Mutating a nanobody against a PqqD family peptide chaperone

The target is an HPr-rel-A system PqqD family peptide chaperone from Alphaproteobacteria.

Target sequence: MTQKIRRNDDVFTAPVDGTILLLNAETGSYHGLSPVASRIWELLADPTDETALVSQLLAEFAVTPEQCAREVTDFLAALRARGLIDET

Starting nanobody, numbered sequentially rather than by an antibody scheme: QVQLVESGGGSVQAGGSLRLSCAASGSTSSIRYVGWFRQAPGKEREGVAALSTSSGSTYYANSVKGRFTVSLDNAKNTVYLQMNSLKPEDTALYYCAAGEPTSSTGLITDFEAYWGQGTQVTVSA

Modelled complex:
Amino acid sequence: MTQKIRRNDDVFTAPVDGTILLLNAETGSYHGLSPVASRIWELLADPTDETALVSQLLAEFAVTPEQCAREVTDFLAALRARGLIDET
Amino acid sequence: QVQLVESGGGSVQAGGSLRLSCAASGSTSSIRYVGWFRQAPGKEREGVAALSTSSGSTYYANSVKGRFTVSLDNAKNTVYLQMNSLKPEDTALYYCAAGEPTSSTGLITDFEAYWGQGTQVTVSA
């Protein structure tokens, strides 16, 4: 029923400089993640959905549910556009 | 533009050592990260190690941690991969890749990646 999302298996995740560097071996692209984005990326190690991501982030950060949902939606779209996540 | 040339590959028996080089030329001042990757026959390319050129921070895939060391020689614009205690499973074509930032959205910073042609490492039992 709910679509599952997880990070792409071809992405090398390298914590360097206190942030996360993503290297997509399939596309040859590099990306750096902010600390908040890094936490979302960690949660995407296992299949999940947008609702579960928002619920977990609300438990960890002082942010309104509306702002959290928008930022998660926008960030997932950014990851999708870059080929960094798989959806089923 | 940045050009990368890998060298130092070869054949070695299990337990041996090799040092790979990734020499960078061109407009290298904006390179922030260098990564090492490998691709074995019939397998997908995988990440091996990463290095920040600004801080010197490094990260290693679990399969090579404790055996491989990445380092930078700024004077030569060269990144090295020292490979010790080599195993037949390390047999692969090894690539370096360098990244320089192009844009940022505050959550994601994109990098342009430059890749070398690769150097072959063969480890016999």

All structures and binding effects described here are computed predictions, not measurements.

The first step mutates the binder's CDR3 with G99S/F111L, which is predicted to weaken binding. S99 lies against target Y30, which the glycine only grazed, and L111 keeps the phenylalanine's backbone hydrogen bond to target Y30 and its contact with Y30 and H31. Nearby contacts shift, however, and binder G35 loses its hydrogen bond to Y30. Leucine may fit these target rings less well than phenylalanine, or serine may disturb the packing. The starting design remains the baseline, the best design so far, on which the next step is made.

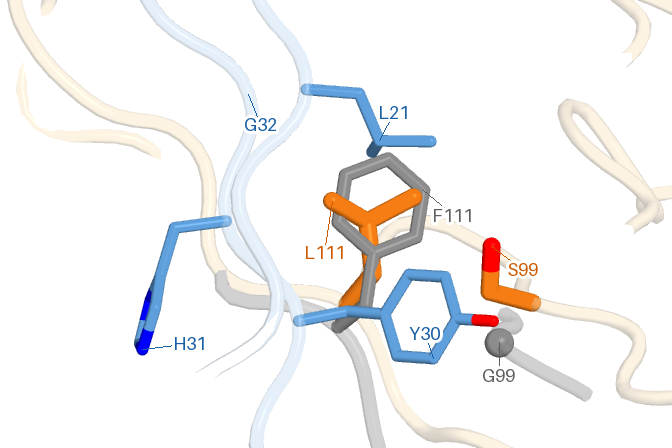
G99S/F111L with target L21, Y30, H31 and G32; in the close-ups, old side chains are gray, new ones orange and target residues blue. In every panel, a dashed line is a polar contact in that particular model; only those that persist from model to model count as bonds in the text.

With Y59R/L107Q, the nanobody is far less likely to bind, by the model. In CDR2, R59 still meets target A14 and P15 but lacks the tyrosine's contact with F12. In CDR3, Q107 keeps the backbone bond to target S34 and adds a hydrogen bond to the backbone of E71, while losing A37. Both mutations put strongly polar groups on largely nonpolar surface, a cost the new bond apparently does not repay. Neither is kept.

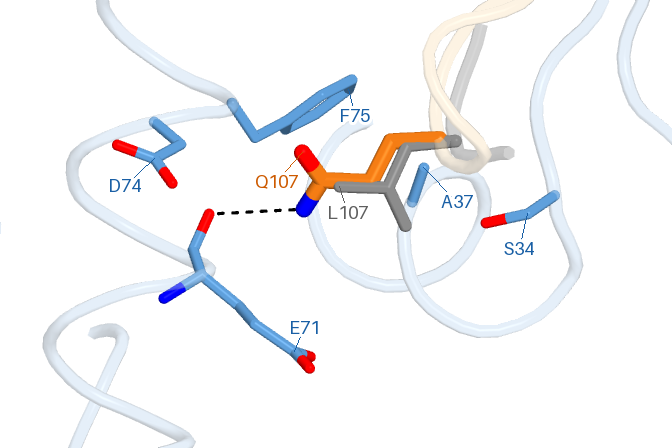
L107Q with target S34, A37, E71, D74 and F75.

R32N/D110W is predicted to weaken binding greatly and is set aside. In the baseline, R32 of CDR1 forms a salt bridge with target D17, while D110 of CDR3 forms one with target R82 and hydrogen-bonds to H31. The mutations remove both binder charges, which is a plausible cause, but the variant cannot be placed reliably on the target, so its contacts are unknown.

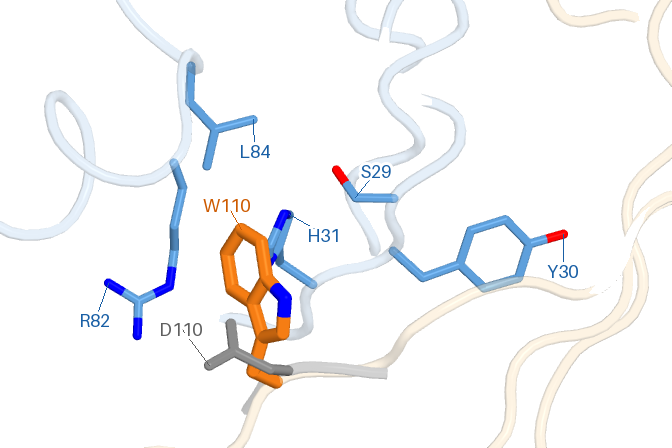
D110W laid onto the earlier design's pose, with target S29, Y30, H31, R82 and L84.

The next step, D110V/F111L, makes binding much less likely in the model, and the baseline stands. No dependable complex emerges. Valine cannot reproduce the aspartate's polar bonds to target H31 and R82, and leucine removes the ring beside target Y30. F111L was part of a milder setback in the first step, which suggests, without isolating it, that losing D110 matters.

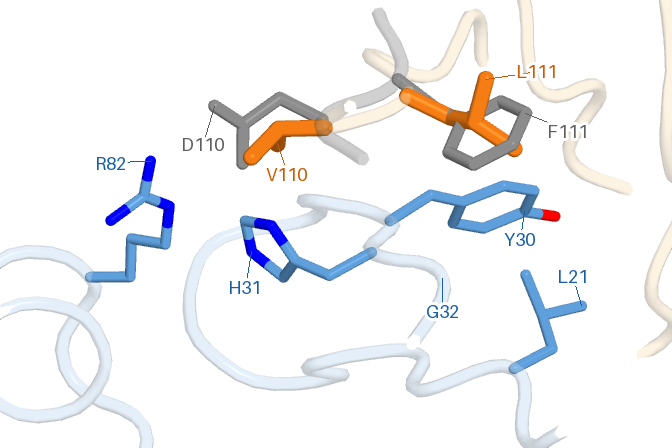
D110V/F111L laid onto the earlier design's pose, with target L21, Y30, H31, G32 and R82.

Y59H/T102S is predicted to strengthen binding, and both mutations enter the baseline. H59 covers target F12, A14 and P15 as the tyrosine did, and adds a hydrogen bond to the backbone of T13. Binder S57 also gains one to the backbone of target D17. Binder position 102 makes no lasting contact before or after. Histidine, a flat ring with hydrogen-bonding nitrogens, is therefore the likelier contributor, although the two mutations are not tested apart.

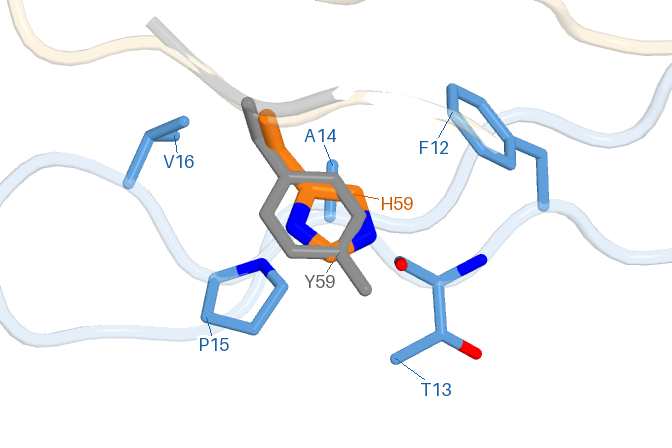
Y59H with target F12, T13, A14, P15 and V16.

Against this new baseline, D110Y/F111N brings a large predicted loss of binding and is dropped. The model finds no convincing bound arrangement. Tyrosine lacks the charge that paired with target R82, and asparagine offers a small polar amide where a phenyl ring rested on target Y30 and H31. Either loss could be responsible.

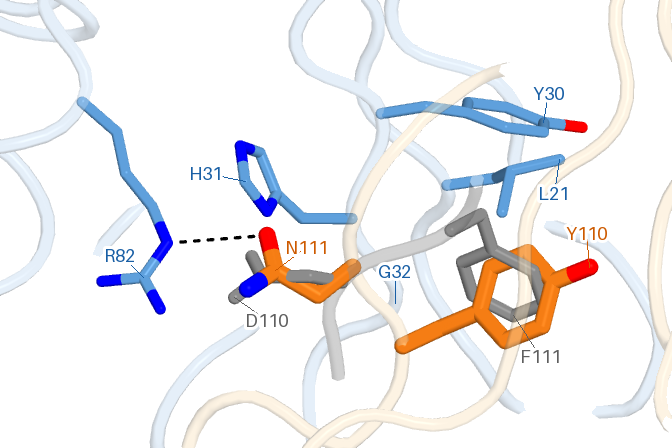
D110Y/F111N with target L21, Y30, H31, G32 and R82.

A nanobody carrying L107Y/F111V is far less likely to bind, by the model, so the baseline is unchanged. The contacts do little to explain this. Y107 reaches target A37 and E71 as well as F75, V111 still touches target Y30 and H31, and both keep their backbone bonds, although binder Y33 loses a hydrogen bond to target D17. Touching more residues need not mean fitting them better.

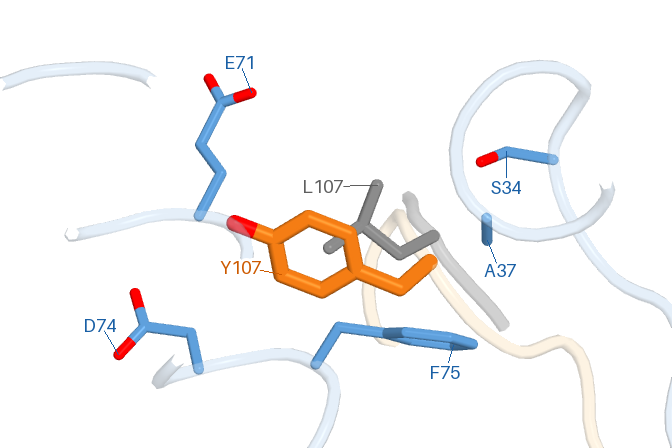
L107Y with target S34, A37, E71, D74 and F75.

H59M/I108A is predicted to weaken binding sharply and is not adopted. The variant has no trustworthy modelled complex. In the baseline, binder I108 nestles among target H31, A78 and R82, and alanine would probably leave much of that space empty. Methionine, meanwhile, cannot supply the histidine's hydrogen bond to target T13.

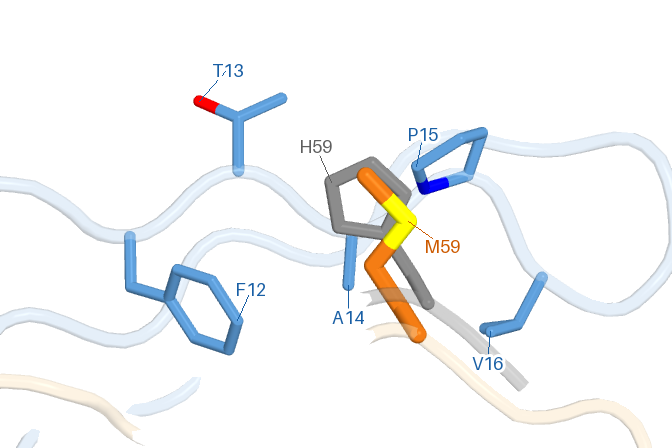
H59M with target F12, T13, A14, P15 and V16.

T58I/H59S leaves predicted binding about the same. Binder position 58 only skims target P15 and V16 with either side chain. S59 gives up the contact with target F12 and the bond to T13, but hydrogen-bonds to the backbone of P15, while binder A50 comes against target L23. One backbone partner seems able to replace another, so a ring at 59 is apparently not essential. With no clear gain, the baseline keeps T58 and H59.

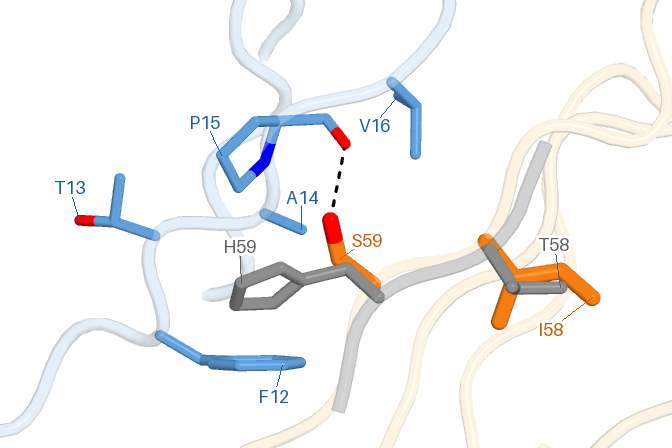
T58I/H59S with target F12, T13, A14, P15 and V16.

After I108Y/D110T, binding is predicted to be much weaker, and the pair is discarded. Y108 lies against target L33, F75, A78 and R82 and hydrogen-bonds to R82, while T110 preserves a bond to target H31. The salt bridge to R82 is gone, though, and binder positions 108 and 111 both lose contact with H31. A neutral hydrogen bond may be a poor substitute for the charge pair, or the bulky tyrosine may unsettle the loop.

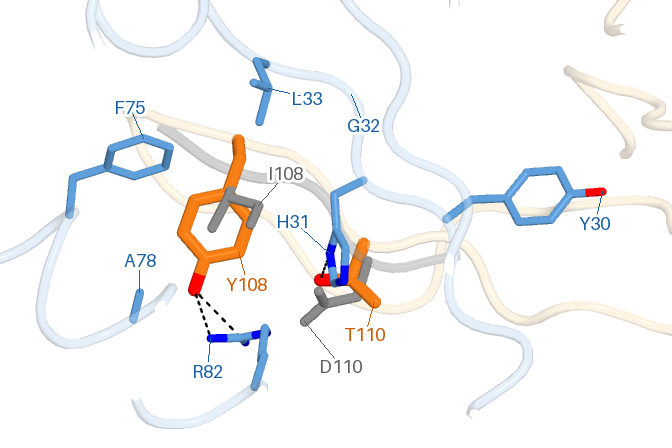
I108Y/D110T with target Y30, H31, G32, L33, F75, A78 and R82.

L107P/I108V makes the design less likely to bind, by the model, and is not carried forward. P107 retains the backbone bond to target S34 and the contact with F75. V108 loses target A78 but touches L33 and F75. These contacts offer no clear cause; the smaller side chains may fill the surface less completely, and proline may constrain the backbone.

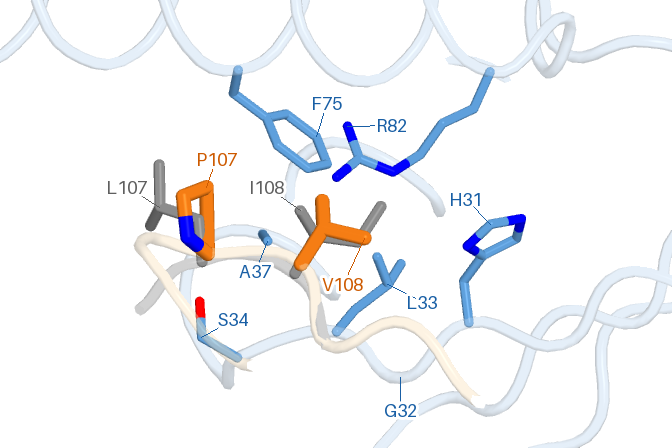
L107P/I108V with target H31, G32, L33, S34, A37, F75 and R82.

The step G35A/T58H has little predicted effect, and the baseline stays. In CDR1, A35 keeps the backbone hydrogen bond to target Y30, so there appears to be room for a methyl group. H58 remains at the fringe of target P15 and V16. Binder H59 loses its bond to target T13 and binder S57 gains contact with target D17, with no evident net cost.

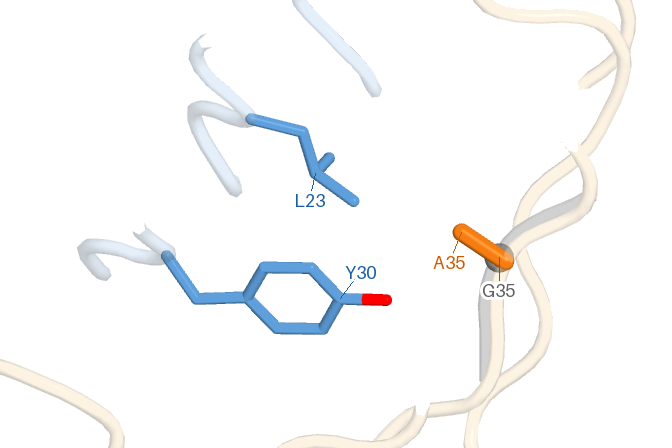
G35A with target L23 and Y30.

With S57N/T58V, the nanobody is about as likely to bind as the baseline, by the model. S57 touched target V16 and bonded to the backbone of D17; N57 leaves V16 but makes its own hydrogen bond to D17. V58 has no persistent contact, and binder Y33 loses its bond to D17. The polar contacts around this target aspartate seem to tolerate some rearrangement. Neither mutation is retained.

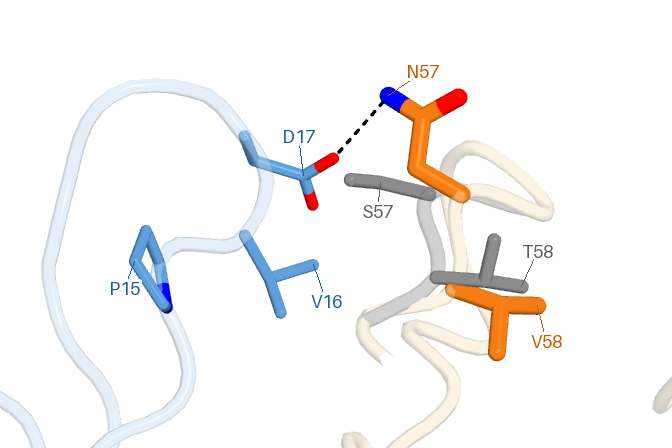
S57N/T58V with target P15, V16 and D17.

G99L/L107M is predicted to strengthen binding and becomes the baseline. Where glycine hardly reached the target, L99 rests on its L23 and Y30. M107 keeps the backbone bond to target S34 and the contact with F75, and extends to V36 and A37. Added nonpolar contact at both sites plausibly outweighs the losses, which include the hydrogen bonds from binder Y33 to target D17 and from binder G35 to target Y30. Binder E44 also comes close to the like-charged target E26. Each mutation's share of the gain is unknown.

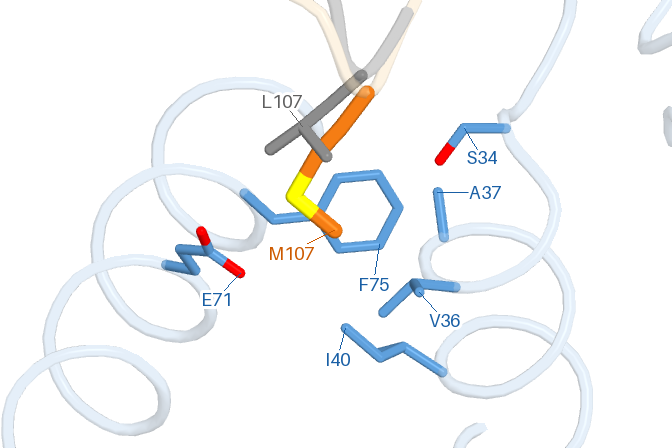
L107M with target S34, V36, A37, I40, E71 and F75.

For H59M/I108Q, the model predicts far weaker binding, leaving the baseline as it is. No reliable placement is found. Glutamine would bring a polar amide to the site that isoleucine fills among target H31, F75, A78 and R82. As in the step with I108A, however, H59M is present too, so the loss cannot be assigned to position 108 alone.

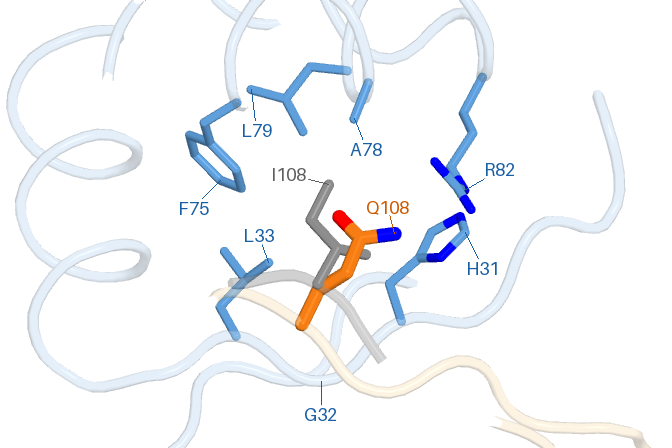
I108Q with target H31, G32, L33, F75, A78, L79 and R82.

I108G/A113T leaves the nanobody much less likely to bind, by the model, and is rejected. Its bound structure is too uncertain to read. Glycine removes the side chain at 108 and loosens the backbone, while threonine adds bulk where A113 meets target Y30. This setback occurs with H59 intact, which supports the inference that the isoleucine matters.

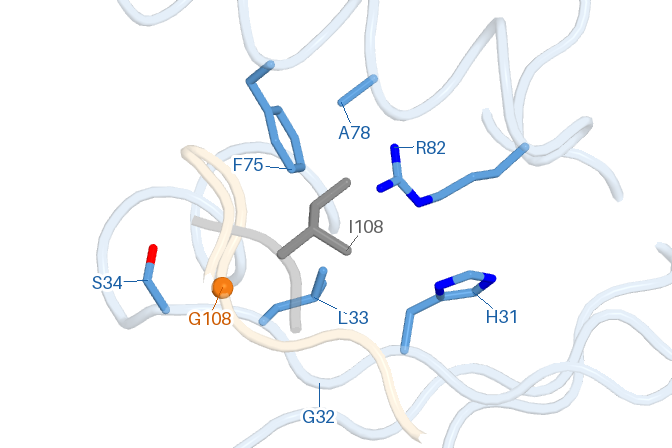
I108G with target H31, G32, L33, S34, F75, A78 and R82.

T105D/E112K is predicted to strengthen binding, and both mutations join the baseline. Their direct contacts do not explain why: T105 brushed target R82, D105 brushes A78, and binder position 112 has no stable partner in either form. Elsewhere, binder F111 gains contact with target L21, and binder W115 gains a hydrogen bond to target Y30. The altered charges may act indirectly, through the loop's shape or longer-range electrostatics.

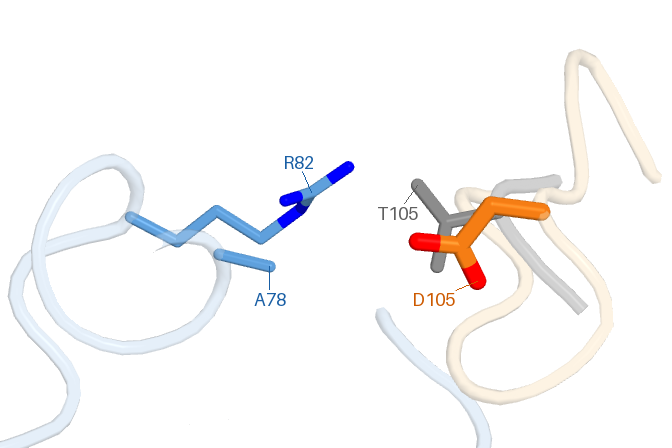
T105D with target A78 and R82.

S55G/T109N is predicted to weaken binding greatly and is not kept. G55 bonds to target D17 through its backbone in place of the serine hydroxyl, and N109 preserves the backbone pairing with target G32. Farther away, amid some gains, binder F37 and R45 lose target A25, and binder L99 loses target L23. The local contacts hardly account for so large an effect. Perhaps a flexible glycine, or the loss of a strand-favoring threonine, changes how the nanobody sits.

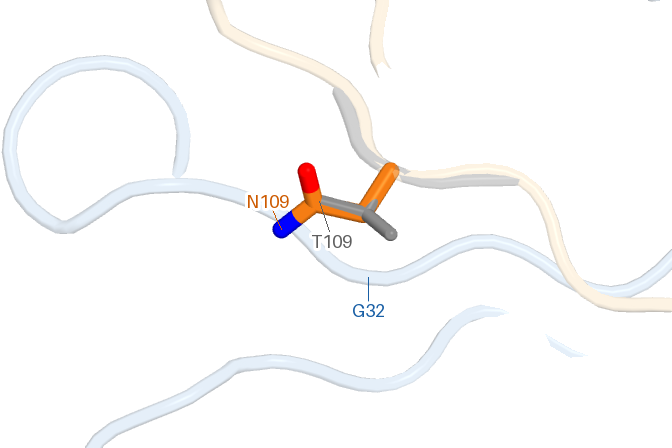
T109N with target G32.

The best design overall carries Y59H/G99L/T102S/T105D/L107M/E112K and is far more likely to bind than the starting nanobody, by the model.

Final sequence: QVQLVESGGGSVQAGGSLRLSCAASGSTSSIRYVGWFRQAPGKEREGVAALSTSSGSTHYANSVKGRFTVSLDNAKNTVYLQMNSLKPEDTALYYCAALEPSSSDGMITDFKAYWGQGTQVTVSA

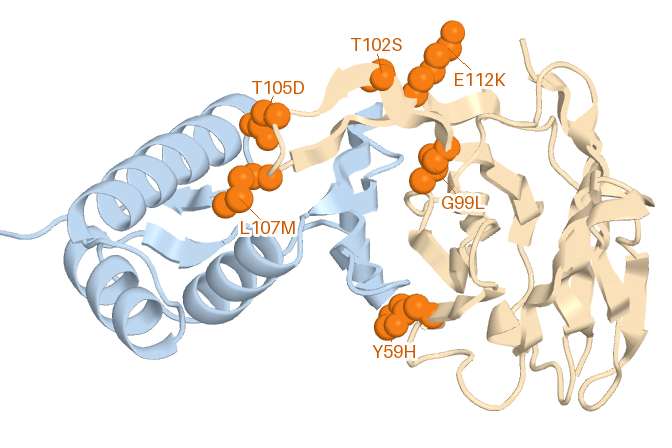
The whole final complex, with the target pale blue, the binder pale orange and the side chains that differ from the start as orange spheres.

The predictions favor a binder whose CDR3 pairs with the target's backbone, joining binder positions 107, 109 and 111 to target S34, G32 and Y30. Along this stretch they favor a flexible nonpolar side chain such as methionine at 107, facing target V36, A37 and F75; isoleucine at 108, among target L33, F75, A78, L79 and R82; threonine at 109; aspartate at 110, for target H31 and R82; and phenylalanine at 111, against target L21, Y30 and H31. Leucine at 99 and the framework's F37 and W115 extend the packing over target L23, A25 and Y30.

In CDR2, the predictions favor small hydrogen-bonding side chains around target D17, supplied by S52, S54 and S55, and a residue at 59 that can bond to the target's backbone, such as histidine or serine. Binder position 58 accepts varied side chains, and 35 and 57 tolerate modest changes. D105 and K112 are favored as a pair despite little direct contact.

The changes to avoid are removing the charge at binder position 110, replacing the ring at 111, and making 108 smaller, bulkier or polar. Glutamine, tyrosine or proline at 107, arginine or methionine at 59, and S55G/T109N also accompany weaker predicted binding. Because every step changes two residues, these preferences are inferences from combinations rather than isolated effects.